Variants of a minibinder against a bacterial glutathione S-transferase domain-containing protein

The target was a bacterial glutathione S-transferase domain-containing protein with this sequence: MFESGAILLYLAEKTGKFLPQESKARSKVIQWLMFQMSGVGPMMGQANVFYRYFPEKIQPAIDRYQKEGRRLFEVMDGQLAQNPYLAGDEYTIADIATFPWVRIHEWSGISIDGLTHLQRWMNEIAARPAVVKGLTVPPPSNVSDDERAKQIRNMVTR

The starting minibinder had this sequence: SNIYIITINVGELTMLLPFDEEDANETIKKIEEELGDELPELSDDLSESKMIQLMQHAVRIEVISIFRDLATEEEFEAFLKELN

The predicted pose of the binder on its target:
Amino acid sequence: MFESGAILLYLAEKTGKFLPQESKARSKVIQWLMFQMSGVGPMMGQANVFYRYFPEKIQPAIDRYQKEGRRLFEVMDGQLAQNPYLAGDEYTIADIATFPWVRIHEWSGISIDGLTHLQRWMNEIAARPAVVKGLTVPPPSNVSDDERAKQIRNMVTR
Amino acid sequence: SNIYIITINVGELTMLLPFDEEDANETIKKIEEELGDELPELSDDLSESKMIQLMQHAVRIEVISIFRDLATEEEFEAFLKELN
């Protein structure tokens, strides 16, 4: 089990939390989880790289991924106009998977202006005590910055 | 395929989230061992915070993976140093 969405699904099933057991409700959560995994994550990831990190400004690539990211946010805003959360009335792993991406919309260069339901949803989730706690990720205490960079490089050169 | 590093804190233990199935199963086993007796009794707050932590790292790994595919070795090495 190696995709973040698959790990979330495994943990939710094992703990009985954030995933309804009724089949139609469960399928709806998985649909929005896949929306994040296939759309929001990949498109915002590309926008982040081209807009924020790549040393050359490739404007057509920046425009393409930021425009698609905005379109996906507009789809979410429409859903959230009718529901408190992405998959309906309850907070689920669909929201958990998607919120960390939406949270960095400004870093990706993707506006949420006018998306009032998405803004409400993002602000409500950001204020949850467990979310605040989970976003606080300390660096490994036993690994130096130089050793961590070496480990990452060695792993990605395969 | 490339292997990417995801760091999760489980109590005082820092773990790397693996990219392939064998490494993922080992990571899940370590999570279960650290929280094994507590998994059926995990509070919503603890479960939610761990899941958010996972997704925080997944965001980072996605960006690293995309940058690696586009960048020269020198650009990637510089990028990694800036992350640390």

All structures and binding effects described here were computed, and none was measured.

Trial 1 made two swaps in the binder, N to I at position 9 and I to S at position 66, and predicted binding was weaker than for the start. In helix 2, I66 had rested against target G45, Q46 and V49, which serine only grazed. In strand 1, position 9 lost its faint contact with target P138, and the binder's pose shifted. Lost hydrophobic bulk at 66 seemed the likelier cause, though the swaps were not separated. The start remained the current lead.

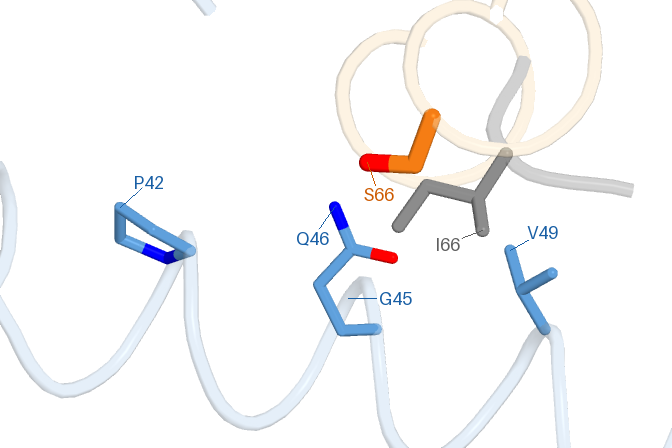
I to S at position 66, with the old side chain in gray, the new one in orange, and target P42, G45, Q46 and V49 in blue. Here and below, any dashes link polar atoms that lie close in one sampled model; the text counts only contacts that most of the models share.

Trial 2 swapped N to Y at position 9 and ranked level with the current lead. Tyrosine lay against target P138, which asparagine had only brushed, but the fuller contact brought no evident benefit and the swap was not kept.

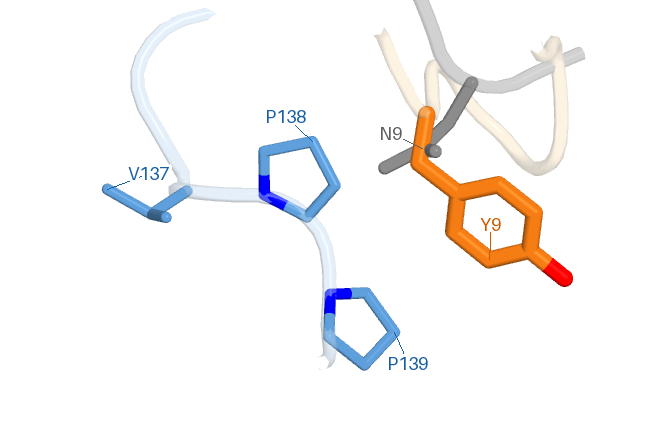
N to Y at position 9, beside target V137, P138 and P139.

Trial 3 paired N to K at position 9 with S to L at position 47, and predicted binding was stronger. Lysine found no lasting partner. In helix 2, leucine settled against target T15, K17 and F18, which serine had scarcely reached, while binder F19 in strand 2 picked up target E3, S4 and I7. Leucine suits an aromatic ring and the aliphatic stem of a lysine, so it plausibly contributed, but neither swap was tested alone. Both were carried forward in the current lead.

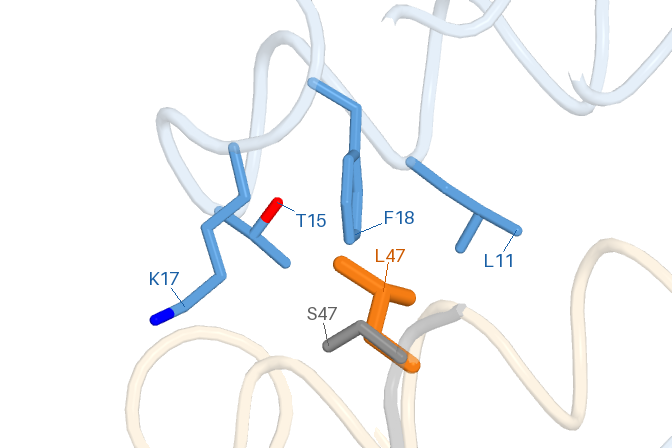
S to L at position 47, with target L11, T15, K17 and F18.

Trial 4, F to L at position 19 with V to A at position 63, ranked lower. L19 met target M1 in place of E3, S4 and I7, and the backbone hydrogen bonds from binder E22 and D23 to target E3 disappeared. In helix 2, A63 kept target Y53 but no longer reached N48. Both side chains had shrunk, and either loss of packing could have been responsible. The pair was dropped.

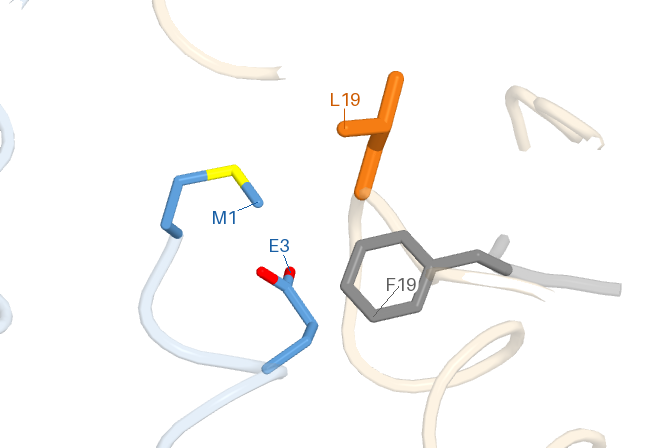
F to L at position 19, near target M1 and E3, with the old binder laid onto the new pose.

Trial 5 changed F to I at position 79 and K to M at position 81, both in helix 3, and predicted binding weakened. F79 had leaned on target Y53, whereas isoleucine met M155 and V156. Methionine gave up the salt bridge between K81 and target D146 and formed nothing steady in return. The missing aromatic pairing, the missing charge pair or both may have mattered, and the current lead stood.

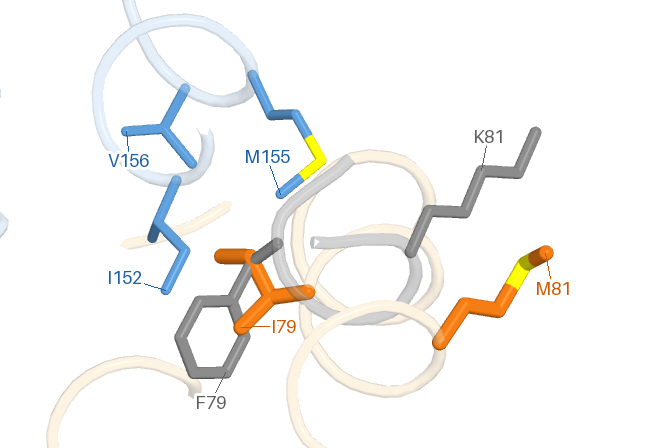
F to I at position 79 and K to M at position 81, with target I152, M155 and V156 and the old binder superposed on the new pose.

Trial 6 swapped M to L at position 51, leaving the rank about the same. From helix 2, methionine had reached into a hydrophobic pocket formed by target L8, L11, A12, F18, I93 and I96. The shorter leucine retained L8, L11 and I96, which was apparently enough. M51 stayed.

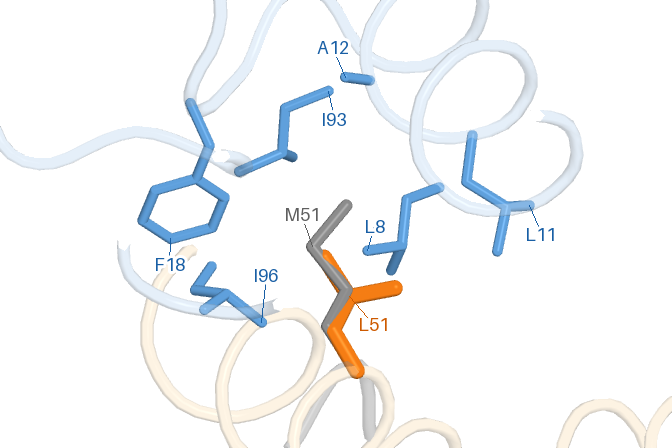
M to L at position 51, among target L8, L11, A12, F18, I93 and I96.

In trial 7, S to E at position 49 made little difference to predicted binding. This helix 2 serine had touched target A130 and hydrogen bonded to the backbone of G134. Glutamate kept A130 and exchanged the hydrogen bond for contact with target K133, seemingly an even trade. It was not adopted.

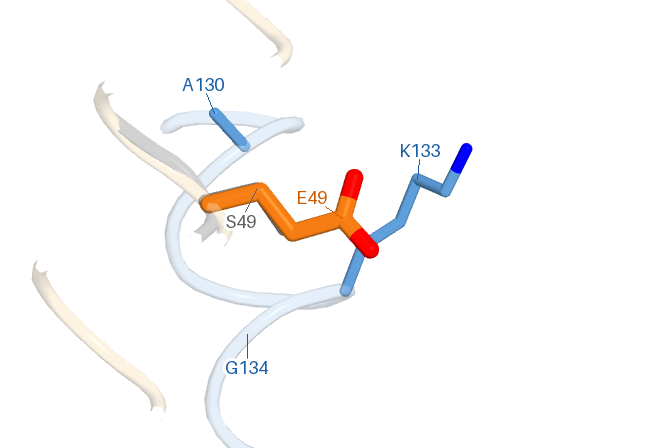
S to E at position 49, beside target A130, K133 and G134.

Trial 8 reversed a charge in helix 2, E to R at position 62, and ranked alongside the current lead. Both side chains lay against target W101, with arginine reaching G41 and P42 instead of M1. That suggested the sign of the charge mattered little here, perhaps because either residue offers the tryptophan an aliphatic stem. E62 was retained.

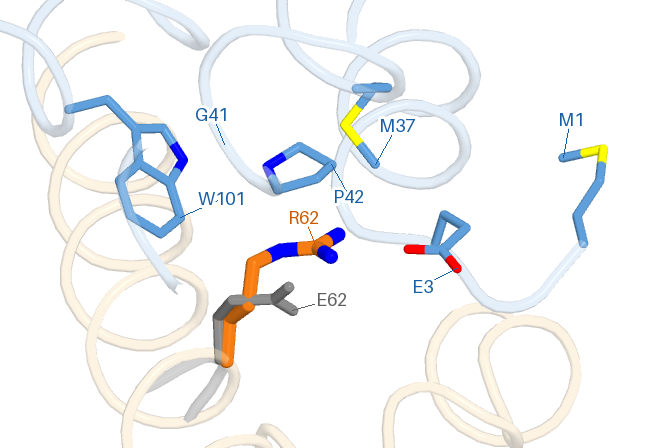
E to R at position 62, with target M1, G41, P42 and W101 among the residues drawn.

Trial 9 combined F to N at position 19 with M to I at position 51, and predicted binding was essentially unchanged. N19 left target E3, S4 and I7 for M155, and I51 kept only target L8 and I96 in the pocket. The thinner contacts did not explain the steady rank. Since the ring at 19 could be spared here, suspicion for trial 4 shifted toward the alanine at 63, without proof. Neither swap was kept.

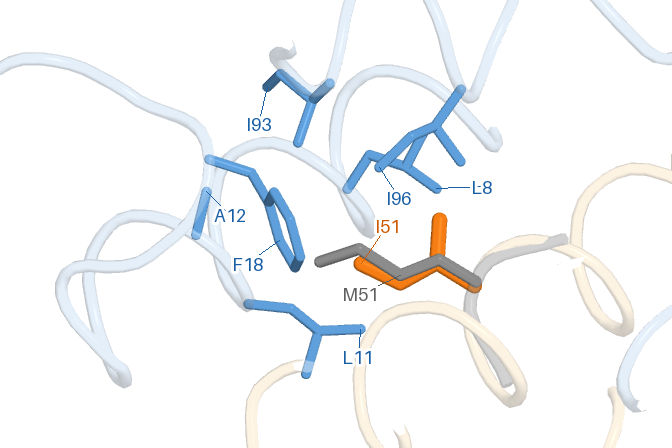
M to I at position 51, among target L8, L11, A12, F18, I93 and I96.

Trial 10 introduced E to R at position 21 and R to Y at position 60, with no real change in rank. Loop residue E21 had made a salt bridge to target R158 and a backbone hydrogen bond to E3, while arginine merely skimmed target M1. In helix 2, Y60 found target W107, where R60 had lacked a stable partner. A loss and a gain may have cancelled, or both may have been minor. The current lead was unchanged.

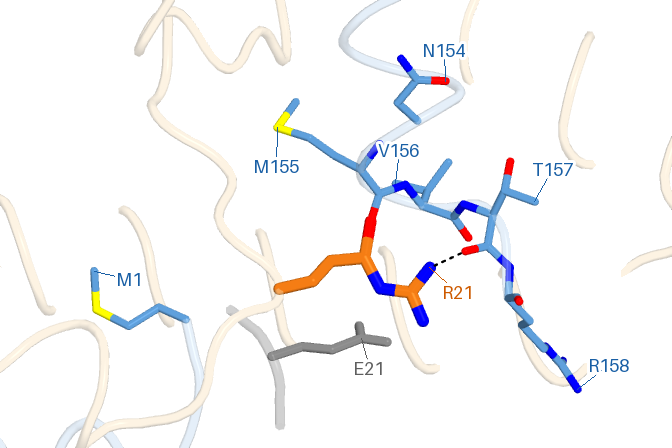
E to R at position 21, with target M1 and N154 through R158 and the old binder overlaid on the new pose.

Trial 11 swapped Q to H at position 56, and predicted binding held steady. Histidine preserved this helix 2 position's contact with target L135 but not glutamine's hydrogen bond to the L135 backbone, so that bond appeared dispensable. Q56 remained.

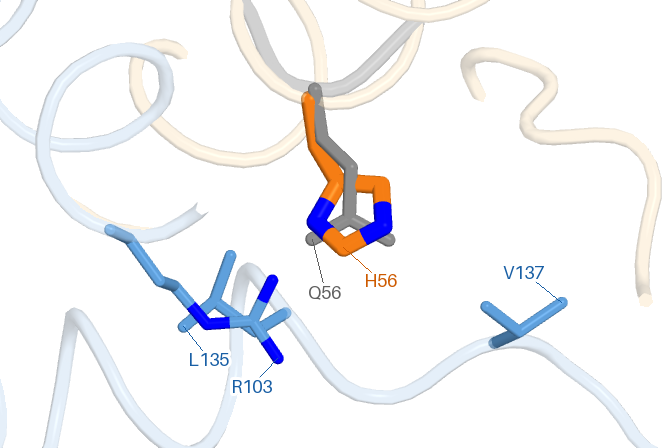
Q to H at position 56, near target R103, L135 and V137.

Trial 12, A to D at position 24 in helix 1, ranked about equal to the current lead. Alanine had touched target E3 and bonded to it through its own backbone. Aspartate bonded to the backbone of E3 and also reached target F2. Placing two acidic residues together may have offset the added contact, and the swap was set aside.

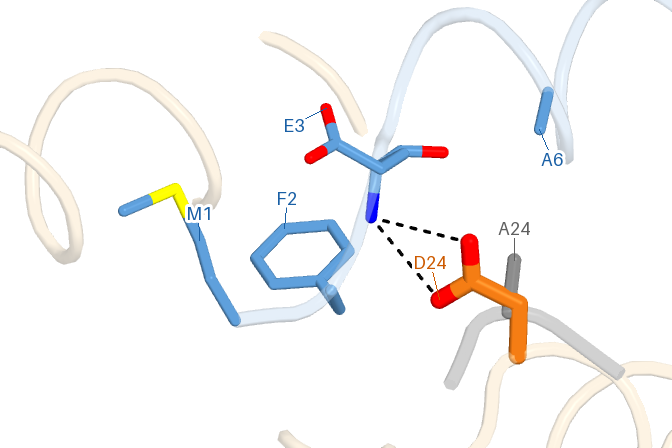
A to D at position 24, beside target M1, F2, E3 and A6.

Trial 13 swapped K to M at position 50, and predicted binding was far stronger. The helix 2 lysine had made no persistent contact, whereas methionine lay against target L11. Binder A24 and I28 also gained target I7, and binder K9 reached V137, although backbone hydrogen bonds from binder D20 and E21 to target E3 were lost. A flexible nonpolar chain probably suited the hydrophobic face around target I7 and L11 much better than a charged one. This variant became the current lead.

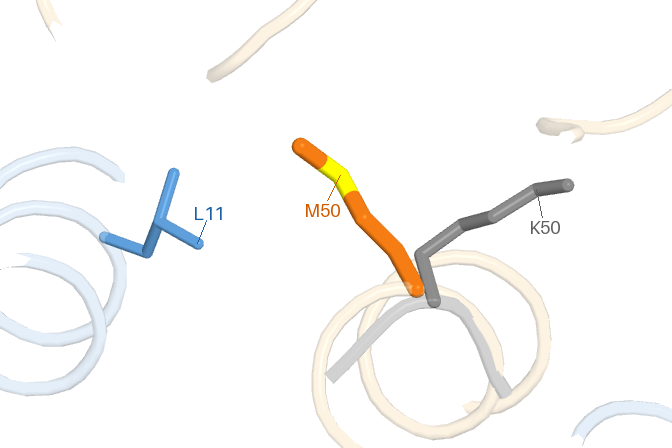
K to M at position 50, with target L11.

Trial 14 joined L to Y at position 47 with E to M at position 48 and ranked lower. Tyrosine kept target T15, K17 and F18, added L11, and hydrogen bonded to T15 and the backbone of L11 and A12. Next to it in helix 2, methionine occupied much the same site as E48 but could not make its hydrogen bond to target Y91 or its salt bridge with R128. Losing those polar bonds was a plausible cause, though the bulkier tyrosine could not be excluded. Both swaps were discarded.

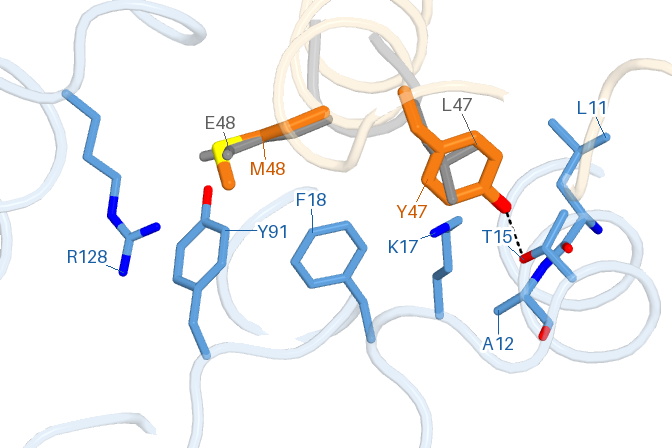
L to Y at position 47 and E to M at position 48, with target L11, A12, T15, K17, F18, Y91 and R128.

In trial 15, E to Q at position 73 left predicted binding much as it was. Neither side chain at this helix 3 position engaged the target consistently, which fitted the result. The salt bridge from binder K81 to target D146 also vanished without evident cost, hinting that F79 had been the greater loss in trial 5. E73 stayed.

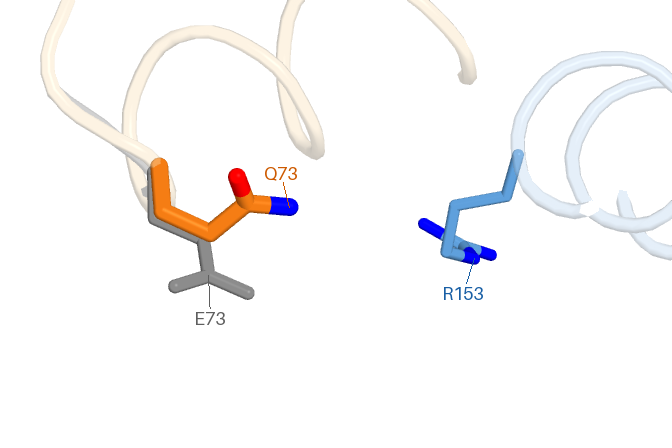
E to Q at position 73, with target R153.

Trial 16 repeated M to L at position 51, now next to M50, and the rank hardly moved. Leucine again held target L8, L11 and I96 while giving up A12, F18 and I93. Binder M50 lost target L11 as binder I31 gained it, so the benefit in trial 13 may have owed as much to removing lysine as to that particular methionine contact. The current lead kept M51.

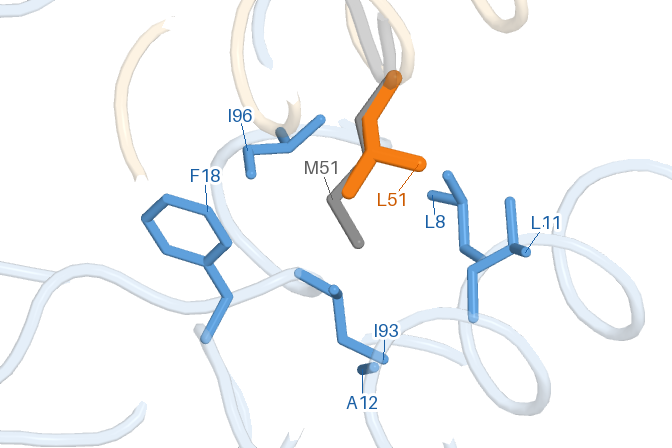
M to L at position 51, surrounded by target L8, L11, A12, F18, I93 and I96.

Trial 17 swapped M to L at position 55 in helix 2 and gave comparable predicted binding. Leucine retained target S4, L8, A97 and P100 and lost I96, while binder I3 and I5 formed backbone hydrogen bonds with target T157 and M155, respectively. Either nonpolar side chain seemed able to serve this site, and the swap was not taken up.

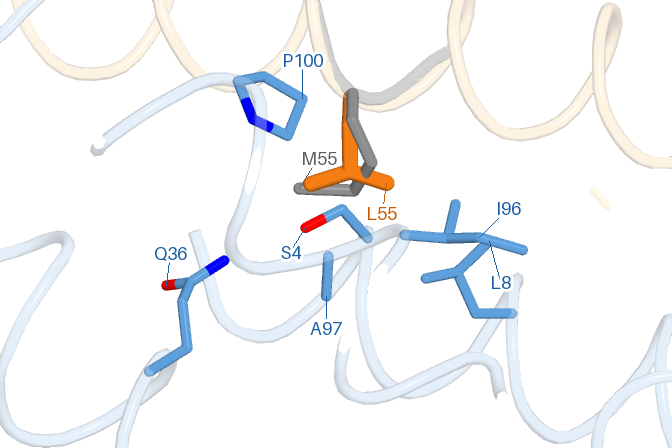
M to L at position 55, among target S4, L8, Q36, I96, A97 and P100.

The best design overall came from trial 13 and carried N to K at position 9, S to L at position 47 and K to M at position 50. It ranked far higher than the start, and its interface was predicted with confidence. Its sequence was: SNIYIITIKVGELTMLLPFDEEDANETIKKIEEELGDELPELSDDLLESMMIQLMQHAVRIEVISIFRDLATEEEFEAFLKELN

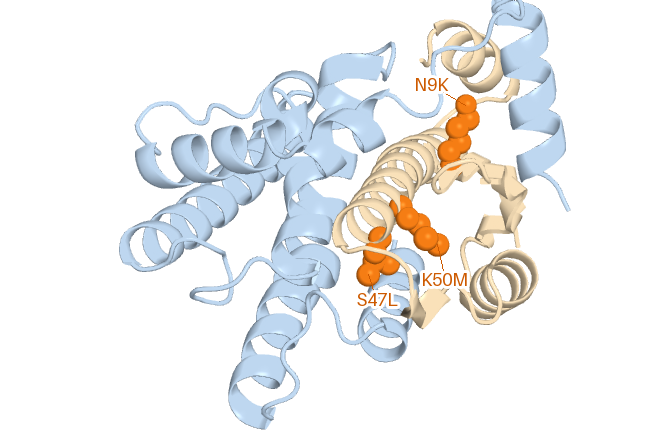
The whole final complex, with the target in pale blue, the binder in pale orange and the side chains that differ from the start as orange spheres.

Taken together, the predictions favored a binder whose helix 2 presented a long, mostly nonpolar face. The clearest preference was for methionine over lysine at position 50, beside target L11. Leucine at 47, against target T15, K17 and F18, was supported only as part of a pair. Positions 51 and 55 filled the hydrophobic surface around target L8 and I96, where methionine and leucine served about equally, while swaps at 24, 49, 56, 62 and 73 changed little.

On the less certain evidence of paired swaps, the predictions also favored glutamate at 48 for target Y91 and R128, branched hydrophobic residues at 63 and 66 for the surface around target N48 and V49, and an aromatic ring at 79 for target Y53. The changes to avoid were putting lysine at 50, removing the carboxylate at 48, shrinking the side chains at 63 or 66, and giving up the ring at 79.